Q: Which surface of the target does the binder cover? The target is a Dermabacteraceae protein containing a methylated-DNA-[protein]-cysteine S-methyltransferase DNA binding domain, and the design is a 71-residue minibinder.

Target: MRMDDLTVERVLRTVEAIPPGRVAGYGQIGAIAGAGPRLVGRIMREWGSSVPWWRVTSHVGTVAPPLRARAFERWADEEITVRPDGGGCRMREAGADLDALREAANAAWADLPAPAADA

Starting design: QNVSEMMLWGAWFVLEQIKEFSDEEREEFREAFREAVARAKAEKGGELSLEELLDVLFATFDEFMEKRDAR

Modelled complex:
């Protein structure tokens, strides 16, 4: 398995591990999955439609403006409150427990093959 | 040629990363992007669709970040 493929799975499964009703910043997801910003950005734009992308925010809880209507519909279902400026959520209120997320992500990776020798 | 939701997410993500650039880095990136767009237009022989423009943006960003990270 190429390193890119394993990293893709780690990022996507980390996003899948975010509990309903919680969010995590893309930088936090990268730190857990072992991927820098360039790879997190690429993985999300290429494969993010298959995971709960609406639970991924900036480090301050901001959602991409063109996606806000759809994300906030999902947030309403999950009881995530939109902050007064309309740009996202308050991370102090909606942010996932990062230790719990790391543990869930590691468990979600348990069936992945061992890392291949690669770049 | 439809622009997917995740391409829009990607464009936003690039803009978020650019906020962390110095003014000089931001100007360098803009120039690289303008040059890449011009090359893409010349190769196609015409104007780019939005999807094509975003693909150029992503390629430019990925290359720029790889170079920036190589310190």
């Amino acid at each position: 398995m190429r390193m890119d493929d394993l990293t893709v799975e780690r990022v996507l499964r980390t996003v899948e591990a975010i509990p309903p009703g919680r969010v995590a910043g893309y930088g936090q997801i990268g730190a857990i999955a072992g991927a820098g910003p360039r790879l997190v950005g690429r993985i999300m734009r290429e494969w993010g439609s298959s995971v709960p992308w609406w639970r991924v925010t900036s480090h301050v809880g901001t959602v991409a403006p063109p996606l806000r209507a759809r994300a906030f519909e999902r947030w309403a279902d999950e009881e995530i409150t939109v902050r007064p400026d309309g740009g996202g959520c308050r991370m102090r209120e909606a942010g996932a427990d990062l230790d719990a997320l790391r543990e869930a992500a590691n468990a979600a990776w348990a069936d992945l093959p061992a890392p291949a020798a690669d770049a | 040629q439809n622009v997917s939701e995740m391409m829009l997410w990607g464009a936003w993500f690039v803009l978020e990363q650019i906020k962390e650039f110095s003014d000089e880095e931001r100007e360098e990136f803009r120039e690289a992007f303008r040059e890449a767009v011009a090359r893409a237009k010349a190769e196609k022989g015409g104007e780019l669709s939005l999807e094509e423009l975003l693909d150029v943006l992503f390629a430019t960003f990925d290359e720029f970040m790889e170079k920036r990270d190589a310190r």

A: It covers several helices and the loops beside them. All structures and outcomes here are model predictions, not experimental results.

On binder helix 1, Met6, Trp9, Trp12 and Phe13 lie across a largely uncharged target surface including Tyr26, Gly41, Met44, Trp53, Pro65 and Leu67, while Glu5 pairs with target Arg70. On binder helix 3, Phe58, Asp62 and Met65 meet a basic patch around target Arg38 and Arg45. This design is the first baseline, and any step that improves on the baseline replaces it.

Q: What's the verdict on the binder substitutions W9I/F13H?

A: Unfavourable, with much weaker predicted binding. In the baseline, binder Trp9 rests against target Gly41, Met44 and Leu67, and binder Phe13 against target Tyr26, Pro37 and Gly41. The variant cannot be placed reliably. A smaller isoleucine and a more polar histidine probably cover this surface poorly, though their effects can't be separated.

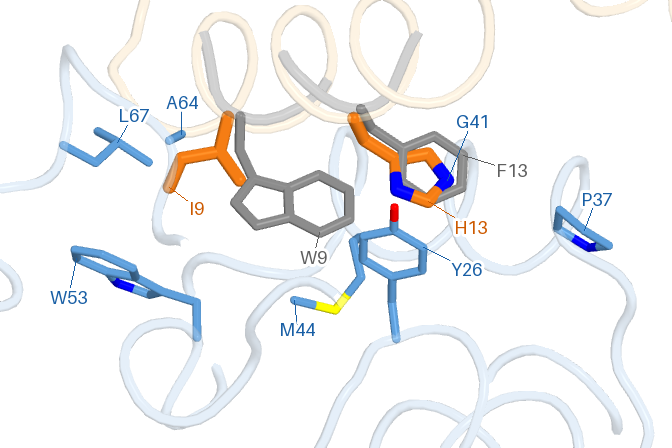
W9I/F13H laid onto the earlier pose, with old side chains gray, new ones orange, and target residues including Tyr26, Met44 and Leu67 blue. Here and below, any dashes link polar atoms that lie close in one sampled model; the text counts only contacts that most of the models share.

Q: What verdict would you give E5D/D62E?

A: Favourable; predicted binding goes up. The shorter binder Asp5 still touches target Leu67 and forms the salt bridge to Arg70. The longer binder Glu62 moves its salt bridge from target Arg45 to Arg42, and binder Asp55 takes up Arg45. Binder Phe58 gains target Gly41 and Arg42, while binder Met6 loses target Met44. Helix 3 may sit better along the arginines, but neither substitution is isolated. Both carry forward.

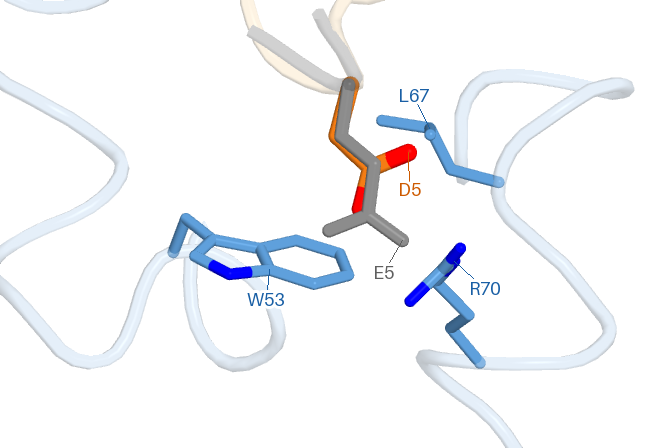
E5D beside target Trp53, Leu67 and Arg70.

Q: Does D5P/M6G reduce the binder's affinity?

A: Yes, predicted affinity decreases. Binder Pro5 leaves target Leu67 and Arg70 for Ser49 and Trp53, giving up the salt bridge. Binder Met6 spans target Arg45, Gly48, Ser49 and Trp53, whereas glycine offers only a backbone hydrogen bond to Ser49. Losing both charge pairing and nonpolar bulk is the likely cost.

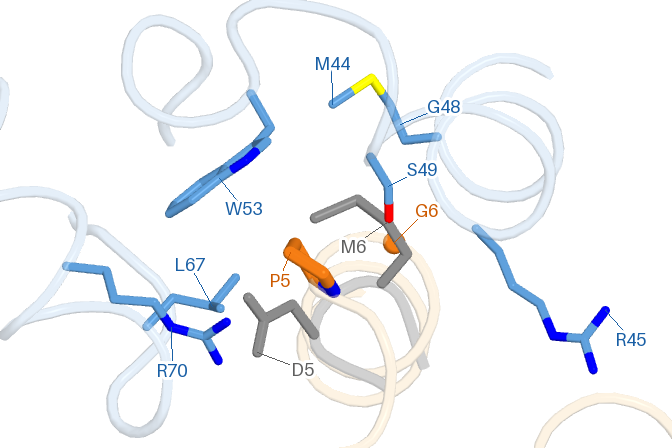
D5P/M6G near target Ser49, Trp53 and Arg70.

Q: Would one expect W12K/F58N to bind less well than the baseline?

A: Yes, predicted binding is far weaker, and no dependable pose emerges. Binder Trp12 normally lies between target Tyr26 and the stretch containing Ser58, Val63, Ala64 and Pro65. Binder Phe58 covers target Gly41, Arg42 and Arg45. Polar replacements presumably strip a broad packing face from both helices at once.

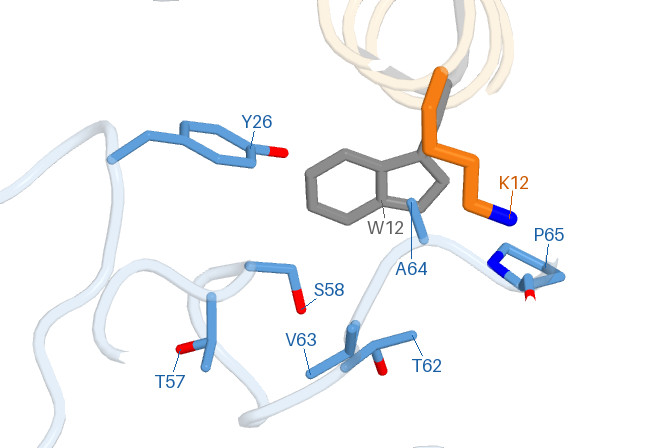
W12K laid onto the earlier pose, near target Tyr26, Ser58 and Pro65.

Q: Judge D5P/W12F: does binding drop?

A: Yes, predicted binding drops steeply. Proline cannot reproduce binder Asp5's salt bridge to target Arg70, and phenylalanine is smaller than the tryptophan reaching from target Tyr26 to Pro65. Either change could matter, but the variant's placement is too uncertain to read new contacts.

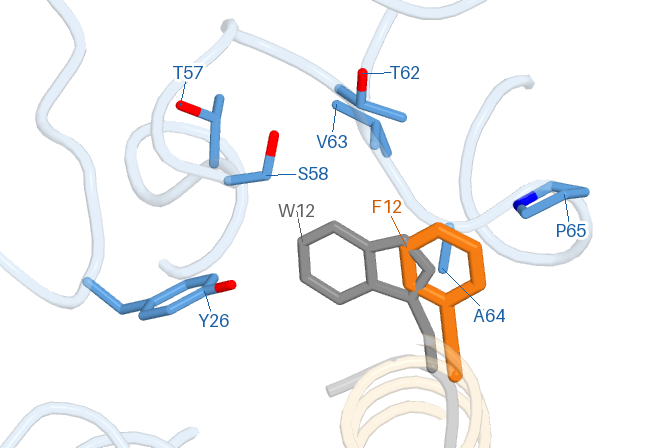
W12F near target Tyr26, Ala64 and Pro65.

Q: What's the verdict on E62D/E66D?

A: Unfavourable, with weaker modelled binding. Both helix 3 acids become shorter. Binder Asp62 pairs with target Arg42 and Arg45, and binder Asp66 with target Arg38, but neither lies against Arg38 as the glutamates do. Position 66 also loses a hydrogen bond to the backbone of target Met1, binder Asp55 loses its salt bridge, and binder Phe58 covers less. Reach seems to matter alongside charge.

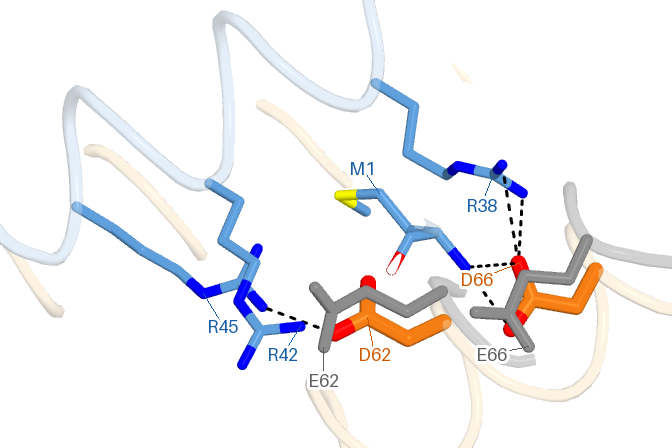
E62D/E66D with target Met1, Arg38, Arg42 and Arg45.

Q: What verdict would you give M6D/F13W?

A: Unfavourable; predicted binding goes far down, with no trustworthy pose. Aspartate puts a short, charged group where binder Met6 reaches target Gly48, Ser49 and Trp53. Tryptophan may be too bulky where binder Phe13 meets target Pro37 and Gly41. Either could be responsible.

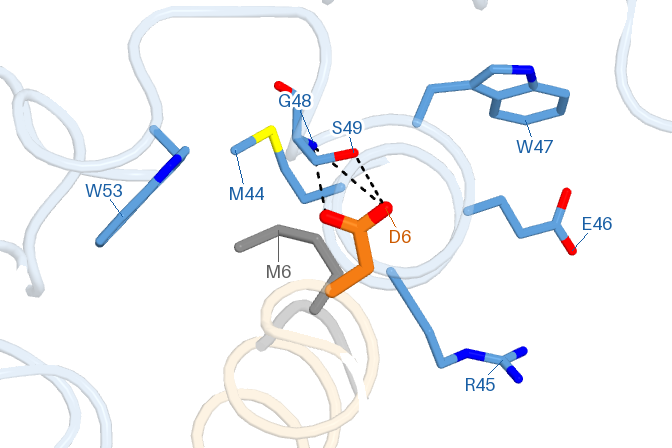
M6D near target Arg45, Gly48, Ser49 and Trp53.

Q: Does F13L/E16G reduce affinity?

A: Yes, computed affinity decreases greatly, and the binder's position becomes uncertain. Leucine removes the flat ring facing target Tyr26, Pro37 and Gly41. Binder Glu16 only grazes target Tyr26 and Ser58, but a flexible glycine there could destabilise helix 1.

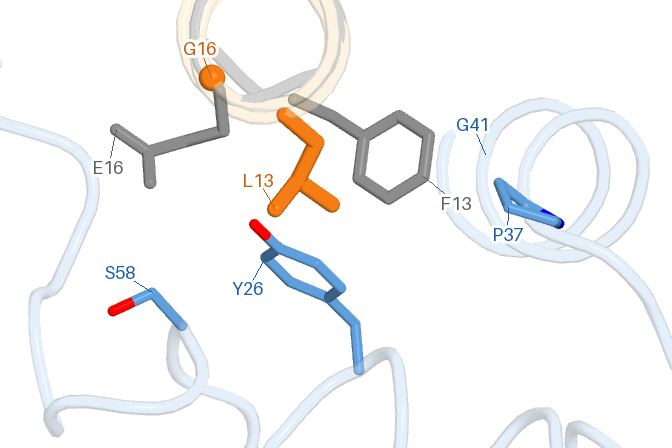
F13L/E16G laid onto the earlier pose, with target Tyr26, Pro37, Gly41 and Ser58.

Q: Would one expect D5L/E16Y to bind less well?

A: Yes, it is expected to bind much more weakly. Binder Leu5 has no charge to offer target Arg70, and binder Tyr16 adds bulk at the rim near target Tyr26 and Ser58. These are only plausible causes, since the variant has no reliable bound arrangement.

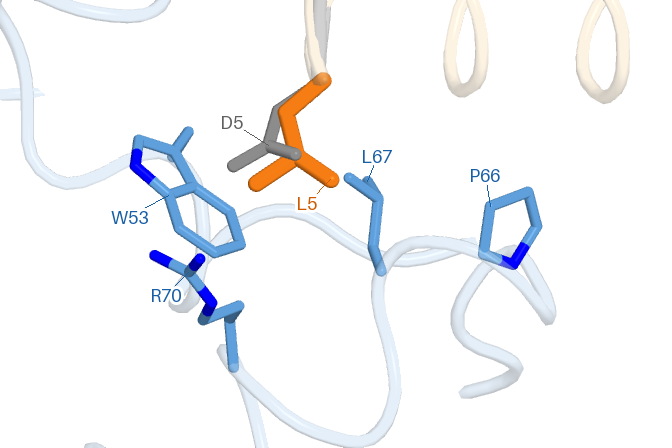
D5L near target Trp53, Pro66, Leu67 and Arg70.

Q: Judge D5E/W12F: does binding fall?

A: Yes, predicted binding falls sharply. Binder Glu5 keeps target Leu67 and Arg70. Binder Phe12, however, touches target Ala64, Pro65 and Pro66 while losing Tyr26, Ser58 and Val63, and binder Glu62 loses target Arg38 and Arg42. With position 5's contacts preserved, the smaller ring is the likelier cause, apparently unable to span tryptophan's site.

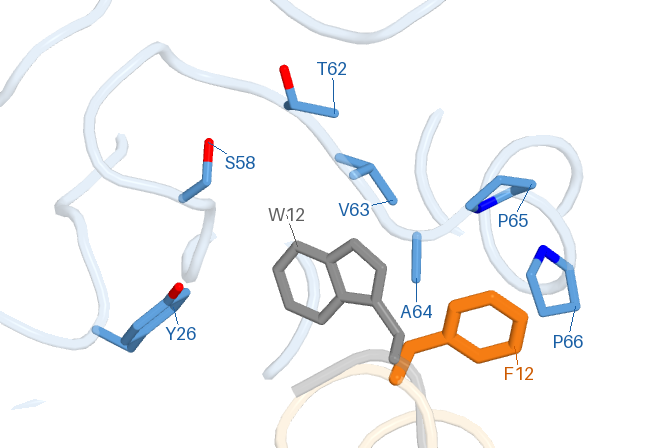
W12F with target Tyr26, Ser58, Ala64, Pro65 and Pro66.

Q: What's the verdict on D5E/E66D?

A: Unfavourable, with weaker predicted binding. Binder Glu5 keeps its partners and adds a hydrogen bond and packing with target Trp53. Binder Asp66 retains the salt bridge to target Arg38 but loses target Met1, and neither it nor binder Glu62 rests against Arg38 any longer. Those losses may outweigh the gain.

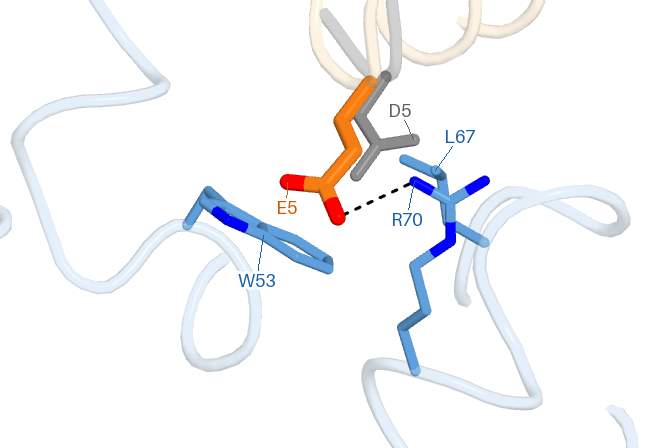
D5E beside target Trp53, Leu67 and Arg70.

Q: What verdict would you give F58Y/E62M?

A: Unfavourable; modelled binding goes down. Binder Tyr58 stays against target Arg42 and Arg45 but leaves Gly41. Binder Met62 merely brushes target Met1, Arg38 and Arg42, with no salt bridge. A neutral chain probably suits this basic patch less well, although tyrosine's hydroxyl may also contribute.

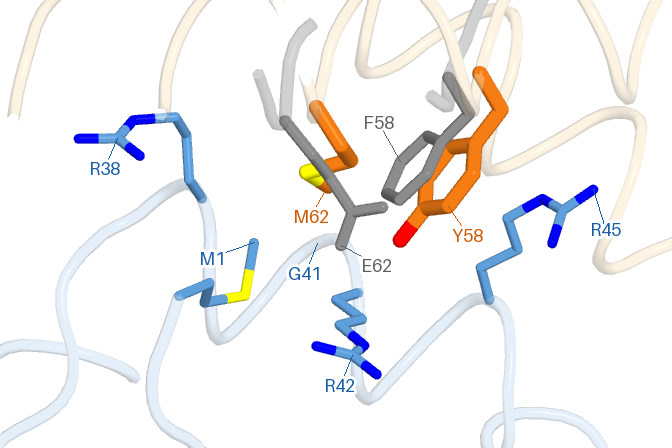
F58Y/E62M with target Arg38, Gly41, Arg42 and Arg45.

Q: Does D5V/W12M reduce affinity?

A: Yes, predicted affinity decreases markedly, leaving no clear pose. Valine removes the acid facing target Arg70, and flexible methionine is probably a poor stand-in for the rigid indole between target Tyr26 and Pro65.

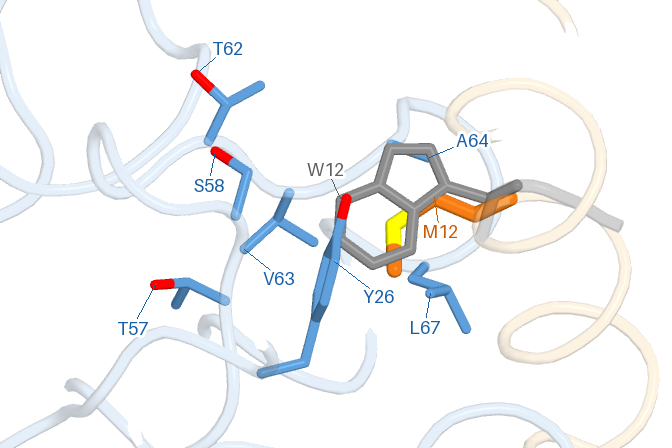
W12M near target Tyr26, Ser58, Val63 and Ala64.

Q: Would one expect D5S/L54M to bind less well?

A: Yes, it is predicted to bind far less well. Binder Ser5 trades the salt bridge to target Arg70 for a hydrogen bond, and touches target Trp53 instead of Leu67. Binder position 54, on helix 3, only skims target Arg45 either way. Binder Trp12 also loses target Val63 and Pro65, suggesting that helix 1 sits less snugly.

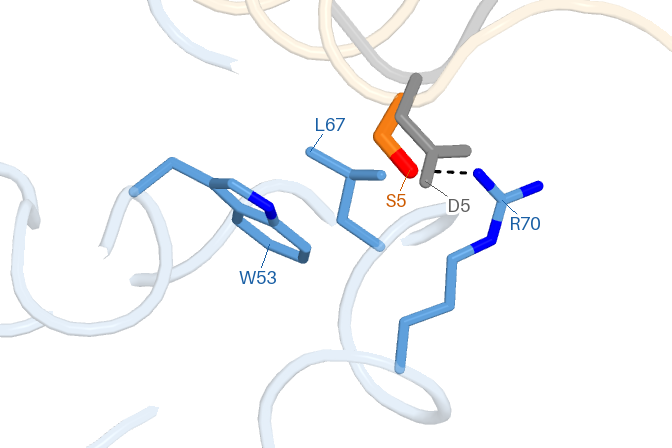
D5S beside target Trp53, Leu67 and Arg70.

Q: Judge M7Q/F13L: does binding drop?

A: Yes, computed binding drops a long way. Binder position 7 hardly reaches target Arg45 before or after. Binder Leu13 keeps target Tyr26 and Gly41 but misses Pro37. On helix 3, Asp55 loses its salt bridge and Phe58 some packing, although Glu62 and Asp69 gain salt bridges to target Arg38. The missing ring is a plausible cause, but it isn't tested alone.

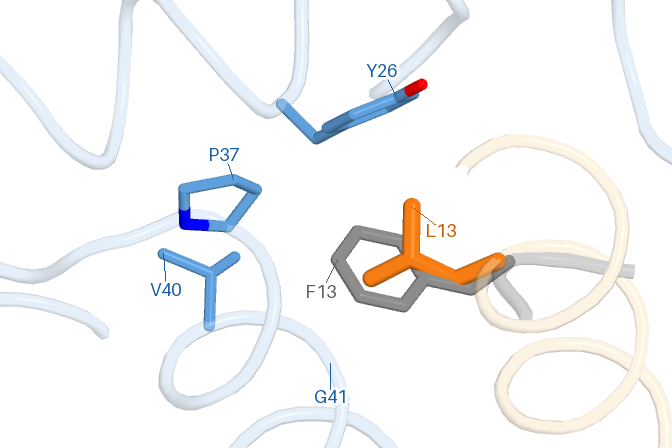
F13L with target Tyr26, Pro37, Val40 and Gly41.

Q: What's the verdict on L15T/K67E?

A: Favourable: predicted binding improves. Neither binder position 15, on helix 1, nor 67, on helix 3, touches the target steadily before or after, so the contacts don't explain the result. A more negative binder might suit the arginine-rich surface, but that is conjecture. Both substitutions join the baseline.

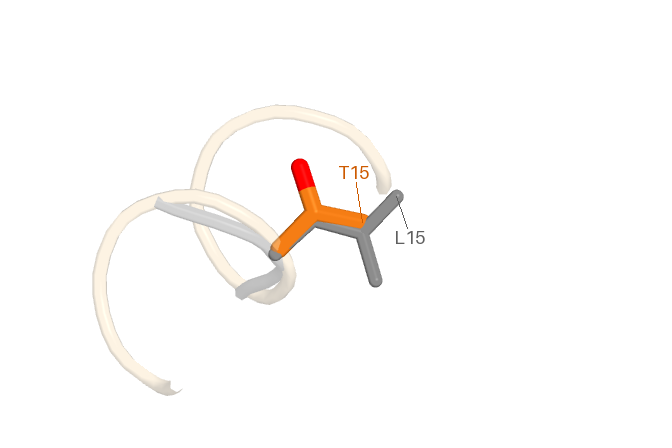
L15T, with no target residue close enough to be drawn.

Q: What verdict would you give D55S/E66D?

A: Unfavourable; predicted binding goes down. Binder Ser55 scarcely reaches target Arg45, where aspartate forms a salt bridge, and binder Met7 loses its baseline packing on that arginine. Binder Asp66 keeps both packing and charge pairing with target Arg38. The contacts point to position 55, though every step containing E66D fares worse.

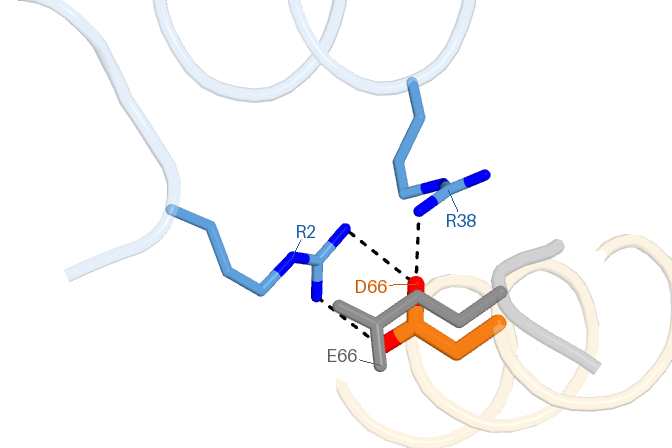
E66D with target Arg2 and Arg38.

Q: Which design comes out best overall?

A: The one carrying E5D/L15T/D62E/K67E. It is predicted to bind far better than the starting design, and its interface is modelled with confidence.

Final design: QNVSDMMLWGAWFVTEQIKEFSDEEREEFREAFREAVARAKAEKGGELSLEELLDVLFATFEEFMEERDAR

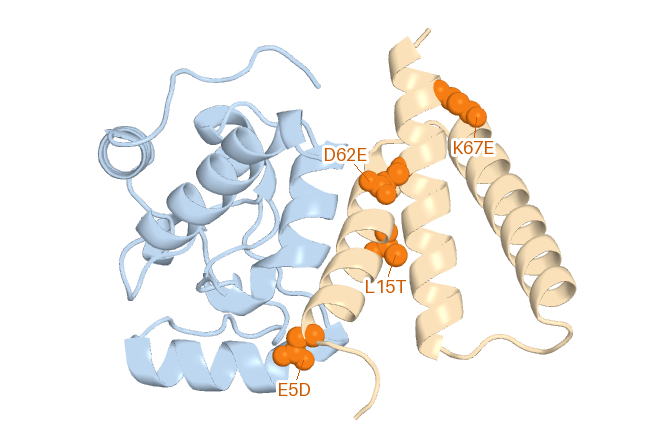
The final complex, with the target pale blue, the binder pale orange, and side chains that differ from the start as orange spheres.

Q: What does this target want from a binder?

A: On helix 1, the predictions favour large nonpolar side chains: Met6 against target Trp53, Leu8 against target Pro66 and Leu67, Trp9 against target Met44 and Leu67, Trp12 between target Tyr26 and Pro65, and Phe13 over target Pro37 and Gly41. They also favour an acid at binder position 5, aspartate in the best design, for target Arg70.

On helix 3, they favour Phe58 over target Gly41, Arg42 and Arg45, flanked by acids. Binder Asp55 pairs with target Arg45. In the final model, binder Glu62 and Glu66 both pair with target Arg38, which binder Phe61 and Met65 also cover.

Because the substitutions come in pairs, these preferences are inferences. The predictions argue against shrinking the aromatic residues or making them polar, replacing Met6 with glycine or aspartate, neutralising the acids that face the target's arginines, and shortening the glutamates at binder positions 62 and 66.